# Fitting an antibody Fv to the charged surface of SdhE

How do you bind a surface with basic residues on one side, acidic residues on the other and tryptophan rings among them? Charged groups give up water when buried, so they generally need polar partners, while the rings offer nonpolar contact. That is the problem posed by this site on the FAD assembly factor SdhE from Niveibacterium. All structures and outcomes here are computed, with each mutation's effect inferred from a predicted interface and nothing measured.

Target: MSALKERVKWRSRRGLLELDIFFTRFYEQKLDTLSDAELETLLDLLTTDDIELWKWVGGREECPVEEWKGLIAAIRQS

Starting Fv: VH: QVQLVQSGAEVKKPGASVKVSCKASGYTFIDYFMHWVRQAPGQGLEWMGEIEPEYGATNYNEKFKSRVTMTRDTSTSTVYMELSSLRSEDTAVYYCAREGFPNRLGLWGQGTTVTVSS VL: DIQMTQSPSSLSASVGDRVTITCRASQGTIYGLAWYQQKPGKAPKLLIYSTSNLHTGVPSRFSGSGSGTDFTFTISSLQPEDIATYYCQQQKRSTWTFGQGTKLEIK

A model of the two together, with the target as the first chain:
Amino acid sequence: MSALKERVKWRSRRGLLELDIFFTRFYEQKLDTLSDAELETLLDLLTTDDIELWKWVGGREECPVEEWKGLIAAIRQS
Amino acid sequence: QVQLVQSGAEVKKPGASVKVSCKASGYTFIDYFMHWVRQAPGQGLEWMGEIEPEYGATNYNEKFKSRVTMTRDTSTSTVYMELSSLRSEDTAVYYCAREGFPNRLGLWGQGTTVTVSS
Amino acid sequence: DIQMTQSPSSLSASVGDRVTITCRASQGTIYGLAWYQQKPGKAPKLLIYSTSNLHTGVPSRFSGSGSGTDFTFTISSLQPEDIATYYCQQQKRSTWTFGQGTKLEIK
């Protein structure tokens, strides 16, 4: 597995149970089909604090960053 | 205690190789990416690359990609950086640094001075 | 690659002064920046991560802000022990890039 994919998985370990469930499920379904560009975008959005990220992934608020919206929606629907 | 301890100073001739070690202690070695950063005398910090220590996956700065190799030994909790075809411009202090979450280098080794001279 | 340009390259200030250092990315949108302090003969020390978060044990006189391509590091009241070189760092596109550094001296 590439260092980029390993880093994305590493960055997704948040310790917030609901987030960890969404990311685990998403990567089981999609990780091998994500482009390098999508993986890079994931690294950007994963810099977000757990509370904010959970608001988006959990559907409570819409992600304010346009280029992240597609991946956030995909994680939410996993 | 959590620390990174690097190997001692090296003096090399142009064209040789150098291998610097960085031994981790006080934490779970395979849980954190390790980085190498160098600093030439009077100059700034230059990122050389990273290694994921559980599986050994690497990502190198394109500037060094043809000459650098990063490896690790999980049984000794040690990462290595080898730089080949040394030039005088490679004279620098070489640091290992552990990546913490998020995107920060919060734990650094003491540095290893490599001098390349004829 | 994304280049990080710090301004100024060097500065002198008096104890008690407010000091501001900027870091500008050559392109893209940077979603988190780190700032490091380095004293002569020592390894760098992390001060700020994710643009504005203080690392553990870092005094509250240090702060960071910014977004997009433009970021600012501030020392609200300069102390004698703050003599150092300061570096910004970004990691977008899996390439870690440091600014060229800002050398801070006391008048």

H: and L: mark the antibody's heavy and light chains, each numbered sequentially, and residues without a prefix belong to SdhE. Initially, H:Glu50 forms a salt bridge with Arg7, H:Glu99 pairs with Arg7 and Arg11, and H:Phe33 lies against Arg7 and Trp10. The light chain covers the acidic side, where L:Lys92 pairs with Asp44. Each variant is compared with the parent sequence, meaning the best design so far.

## CDR-H1 and the CDR3 loops

With H:Y32F, predicted binding is unchanged. This CDR-H1 ring only grazes Trp10, with or without its hydroxyl, which suggests the hydroxyl contributes little. The parent sequence stays.

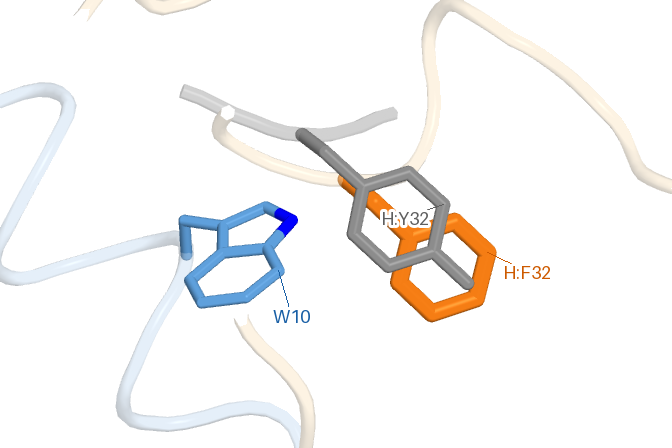
H:Y32F beside Trp10, with the old side chain gray, the new one orange and target residues blue. Here and below, any dashes link polar atoms that lie close in one sampled model; only those that persist from model to model count as bonds in the text.

H:L105I + L:R93L is predicted to bind more weakly. In the parent sequence, H:Leu105 in CDR-H3 has no stable target contact, and L:Arg93 in CDR-L3 just brushes Glu40. The variant cannot be placed reliably. Losing a positive charge near the acidic side could matter, as could altered loop packing, but the mutations are not separated.

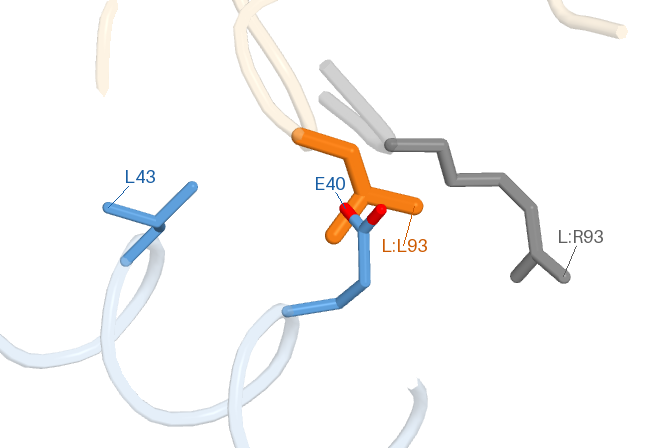
L:R93L near Glu40 and Leu43, with the variant overlaid on the parent pose.

H:F33Y leaves predicted affinity about where it was. The phenylalanine in CDR-H1 rests against Arg7 and Trp10, whereas the tyrosine retains only the Trp10 contact. Light-chain contacts with Asp49 appear elsewhere, without a net benefit, and the variant is set aside.

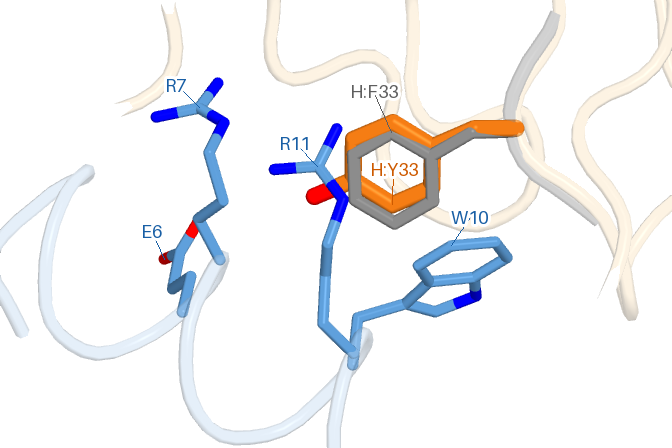
H:F33Y near Arg7 and Trp10, with the parent overlaid on the new pose.

For H:F33Y + H:P102S, predicted binding is improved. H:Tyr33 now meets both Arg7 and Trp10. In CDR-H3, a proline with no lasting target contact becomes a serine that hydrogen-bonds to Asp50. Since the tyrosine alone was neutral, the serine makes the difference in this background, perhaps through its hydroxyl or a freer backbone. Both mutations enter the parent sequence.

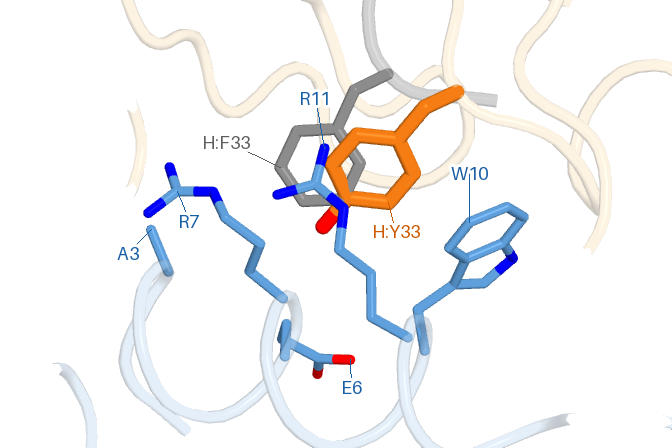
H:F33Y in the double mutant, with Glu6, Arg7, Trp10 and Arg11.

## CDR-H3 beside the arginines

H:G100E is predicted to stabilize the complex and is carried forward. Glutamate touches Trp10 as lightly as glycine did, so direct contact does not explain the gain. Nearby, H:Phe101 picks up Trp10 and H:Asn103 reaches Thr47, while L:Arg93 loses a salt bridge to Glu67. The glutamate may settle the loop or complement the target's basic patch from a distance.

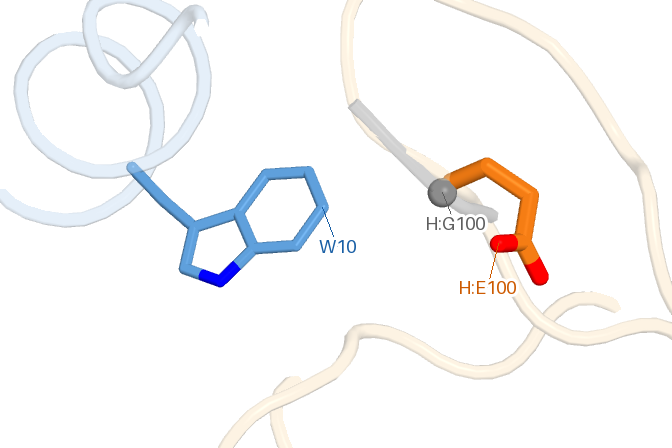
H:G100E next to Trp10.

Predicted affinity is lower for H:Y32F + H:F101R + L:I30H. H:Phe101 lies across Trp10, Arg13 and Arg14. Its replacement hydrogen-bonds to the Trp10 backbone, but loses Arg14 and brings positive charge close to Arg13. Position H:32, now in real contact with Trp10, loosens as phenylalanine. In CDR-L1, L:His30 reaches Val65 and Trp68, where isoleucine had no steady contact. The loss cannot be assigned to one mutation.

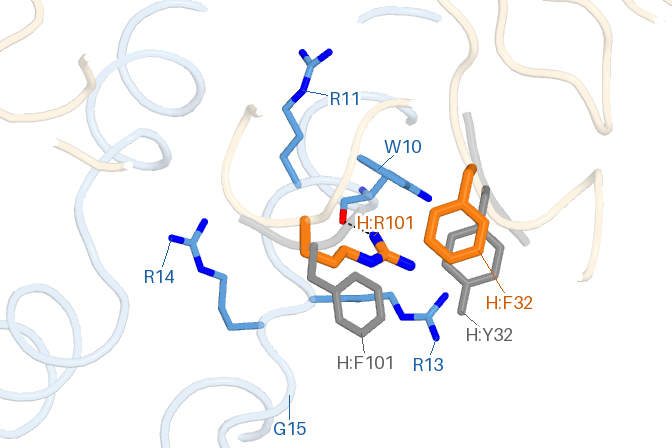
H:F101R and H:Y32F around Trp10, Arg13 and Arg14.

H:F101R + L:Q91A also reduces predicted binding. The arginine makes the same trade, gaining the backbone hydrogen bond and giving up Arg14. In CDR-L3, L:Gln91 sits against Arg11 and Thr47, while the shorter alanine scarcely reaches Thr47. That lost contact is another possible cause.

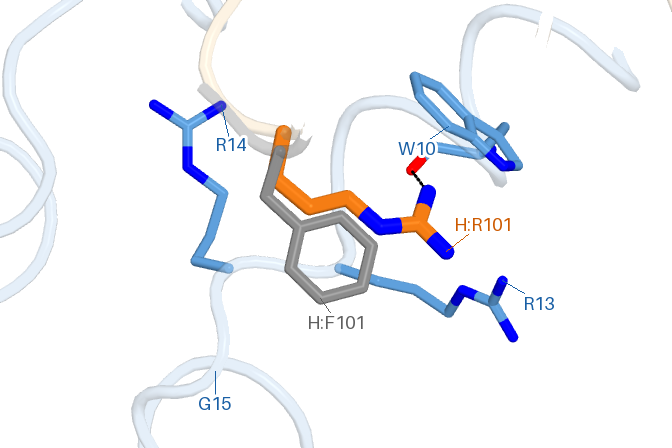
H:F101R from the variant with L:Q91A, near Trp10, Arg13 and Arg14.

H:S102V is predicted to bind much more weakly. The serine's hydrogen bond to Asp50 gives way to valine contact with Arg14, and L:Gln91 loses Thr47. A branched, nonpolar side chain probably fits poorly among these charged and polar loop residues.

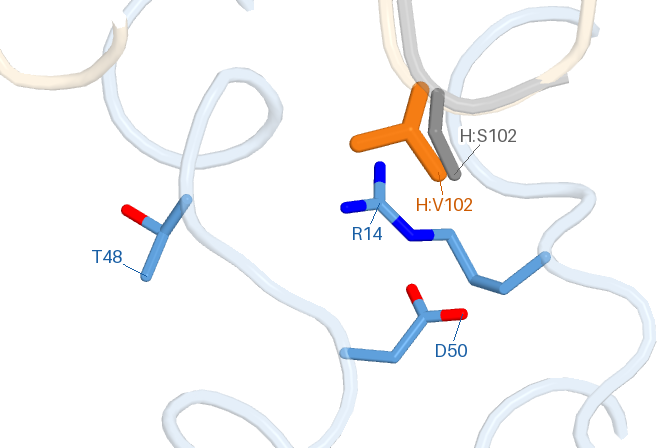
H:S102V among Arg14, Thr48 and Asp50.

With H:F101R + L:I30H, predicted binding is reduced. H:Arg101 again bonds to the Trp10 backbone close to Arg13, and L:His30 again finds Val65 and Trp68. H:Tyr32 is intact here, so its mutation was not needed for the earlier loss. Despite the added contacts, this variant is dropped too.

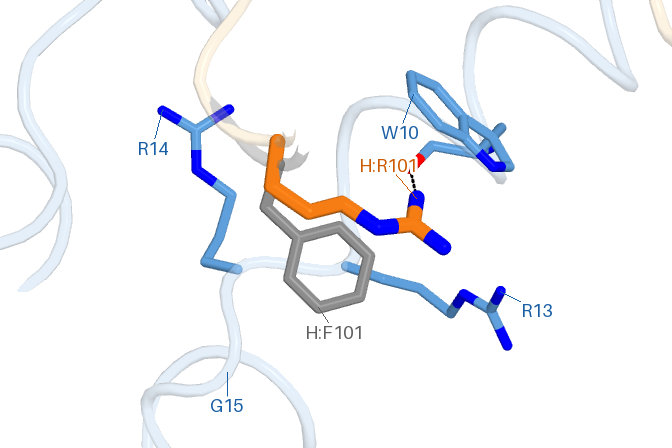
H:F101R from the variant with L:I30H, beside Trp10, Arg13 and Arg14.

## The rim of the interface

H:D31I + L:Y31H gives a far lower predicted affinity. In the parent sequence, H:Asp31 in CDR-H1 hydrogen-bonds to Trp10 through its backbone, and L:Tyr31 in CDR-L1 leans on Val65 and Trp68. No dependable pose emerges for the variant. Isoleucine might disturb the heavy-chain loop, or the smaller histidine might cover the nonpolar patch less well.

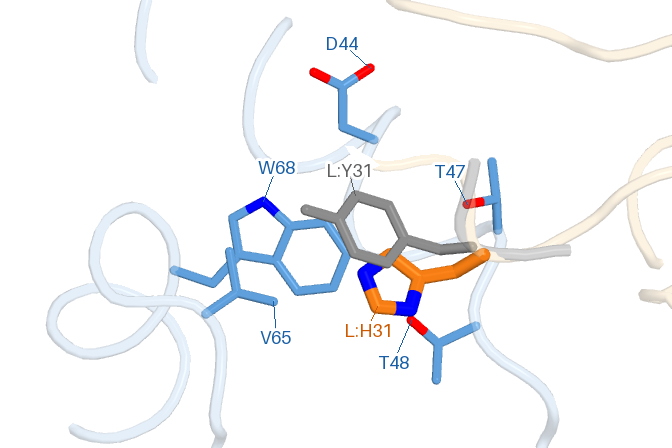
L:Y31H with Asp44, Val65 and Trp68.

H:A57L + L:K92F + L:R93P is predicted to destabilize the complex severely. Beforehand, H:Ala57 in CDR-H2 touches Ala3, L:Lys92 lies against Asp44, and the L:Arg93 backbone hydrogen-bonds to Asp44. The variant's placement is too uncertain to read contacts from. It removes positive charge facing the acidic side, introduces a proline with no backbone NH and adds bulk near Ala3, any of which could hurt.

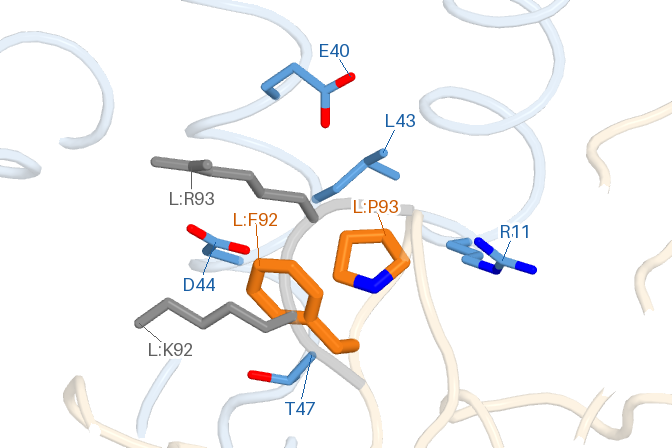
L:K92F and L:R93P near Glu40 and Asp44, with the variant overlaid on the parent pose.

## The loops around Trp10 and Thr47

H:F101R + H:N103G + L:N53S is predicted to bind more tightly and becomes the parent sequence. H:Arg101 gives up the phenylalanine's Arg14 contact but now hydrogen-bonds to the backbones of both Trp10 and Arg13, despite the like charge nearby. Glycine at H:103 loses the asparagine's contact with Thr47, which H:Ser102 takes up while releasing Asp50. In CDR-L2, serine preserves the asparagine's hydrogen bond to Asp49.

Glycine may let CDR-H3 seat the arginine better, which would fit the losses seen whenever H:Arg101 was combined with H:Asn103. Still, no variant isolates that effect.

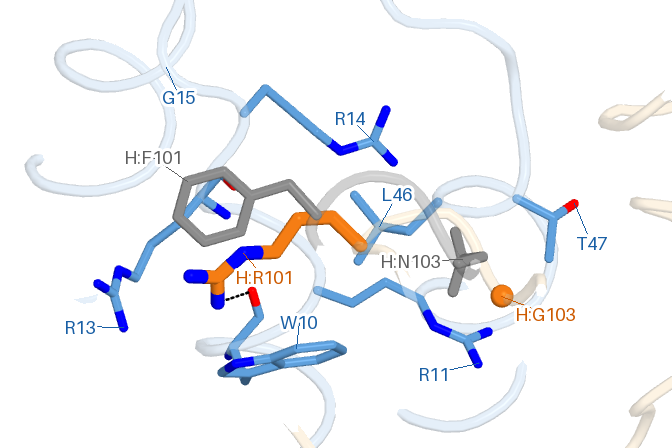
H:F101R and H:N103G with Trp10, Arg11, Arg13 and Thr47.

H:S102D makes no appreciable difference to predicted binding, so serine stays. Both side chains rest against Thr47. Taken with the valine result from an earlier background, this suggests that a compact polar residue matters more than a particular hydrogen bond.

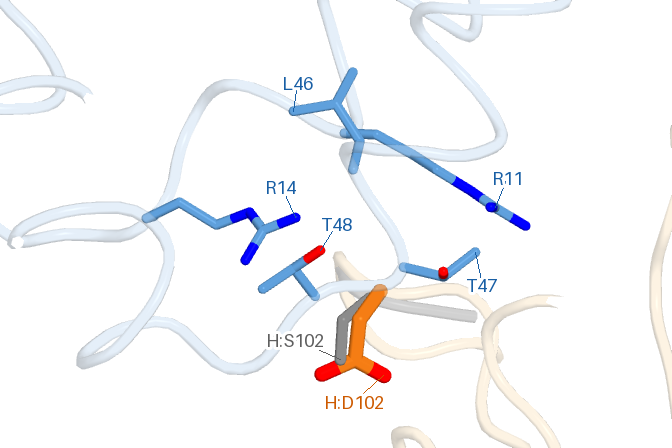
H:S102D near Arg14, Thr47 and Thr48.

The reversion H:Y33F sharply reduces predicted binding. Both rings contact Arg7 and Trp10, so the contacts do not explain it. The hydroxyl made no difference in the starting Fv, and its value apparently depends on the mutations acquired since.

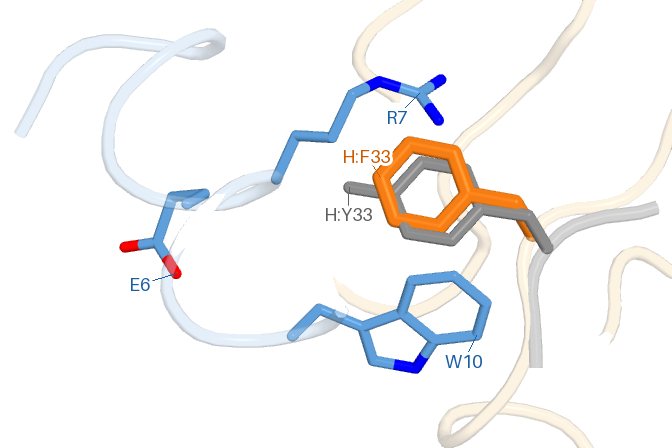
H:Y33F beside Glu6, Arg7 and Trp10.

With H:R101W, predicted affinity is lower. Tryptophan touches Arg14 but forfeits the arginine's contacts with Trp10 and Arg13, including the backbone hydrogen bonds. In this version of the loop, a flexible hydrogen-bond donor seems worth more than a large ring, even at the price of like charges sitting close together.

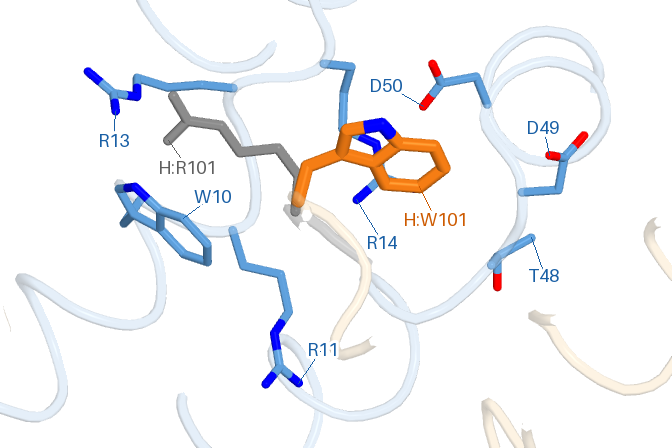
H:R101W among Trp10, Arg13 and Arg14.

H:D31N + H:Y32V + H:G103A leaves predicted binding essentially unchanged. Asparagine keeps the backbone hydrogen bond to Trp10, and valine maintains the tyrosine's contact with it. Alanine, like glycine, only skims Arg11, and also brushes Thr47. H:Ser102 gains hydrogen bonds to Arg14 and the Thr48 backbone without a net benefit, so the parent sequence stands.

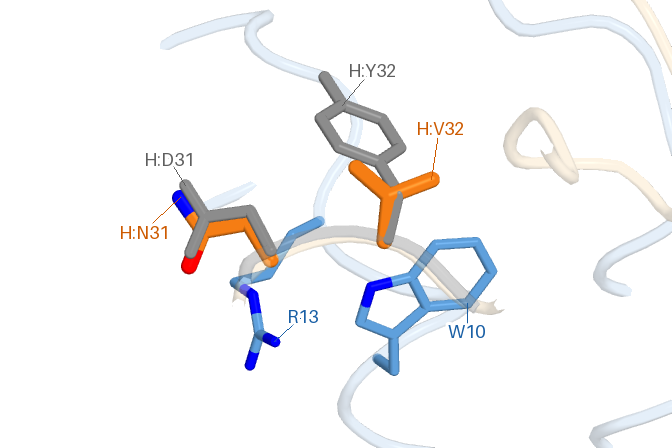
H:D31N and H:Y32V near Trp10 and Arg13.

## What SdhE asks of a binder

The best design carries H:F33Y + H:G100E + H:F101R + H:P102S + H:N103G + L:N53S. It has a confidently modelled interface and is predicted to bind much more tightly than the starting Fv.

Final Fv: VH: QVQLVQSGAEVKKPGASVKVSCKASGYTFIDYYMHWVRQAPGQGLEWMGEIEPEYGATNYNEKFKSRVTMTRDTSTSTVYMELSSLRSEDTAVYYCAREERSGRLGLWGQGTTVTVSS VL: DIQMTQSPSSLSASVGDRVTITCRASQGTIYGLAWYQQKPGKAPKLLIYSTSSLHTGVPSRFSGSGSGTDFTFTISSLQPEDIATYYCQQQKRSTWTFGQGTKLEIK

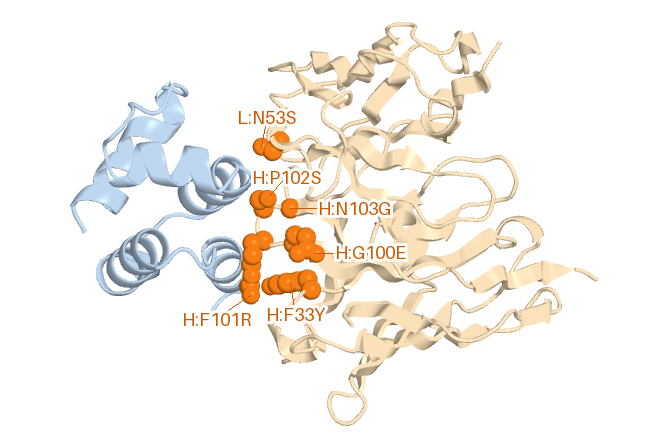
The final complex, with SdhE pale blue, the Fv pale orange and mutated side chains as orange spheres.

On the basic side, the predictions favor tyrosine at H:33 against Arg7 and Trp10, and glutamate over glycine at H:100. The salt bridges come from H:Glu50 and H:Glu99, though neither was varied. Arginine at H:101 is favored for reaching the target backbone, but only in designs that also have a small residue at H:103 and serine at L:53. Position H:102 suits serine or aspartate, while H:31 and H:32 allow some variation.

On the acidic side, the favored design keeps L:Lys92 paired with Asp44, L:Tyr31 against Trp68, and the hydroxyl-bearing L:Tyr49, L:Ser50 and L:Ser53 around Asp49.

The predictions argue against valine at H:102 and, in the final background, phenylalanine at H:33 or tryptophan at H:101. Combinations that replace L:Tyr31 or strip positive charge from CDR-L3 also fare poorly, although the individual causes remain unresolved.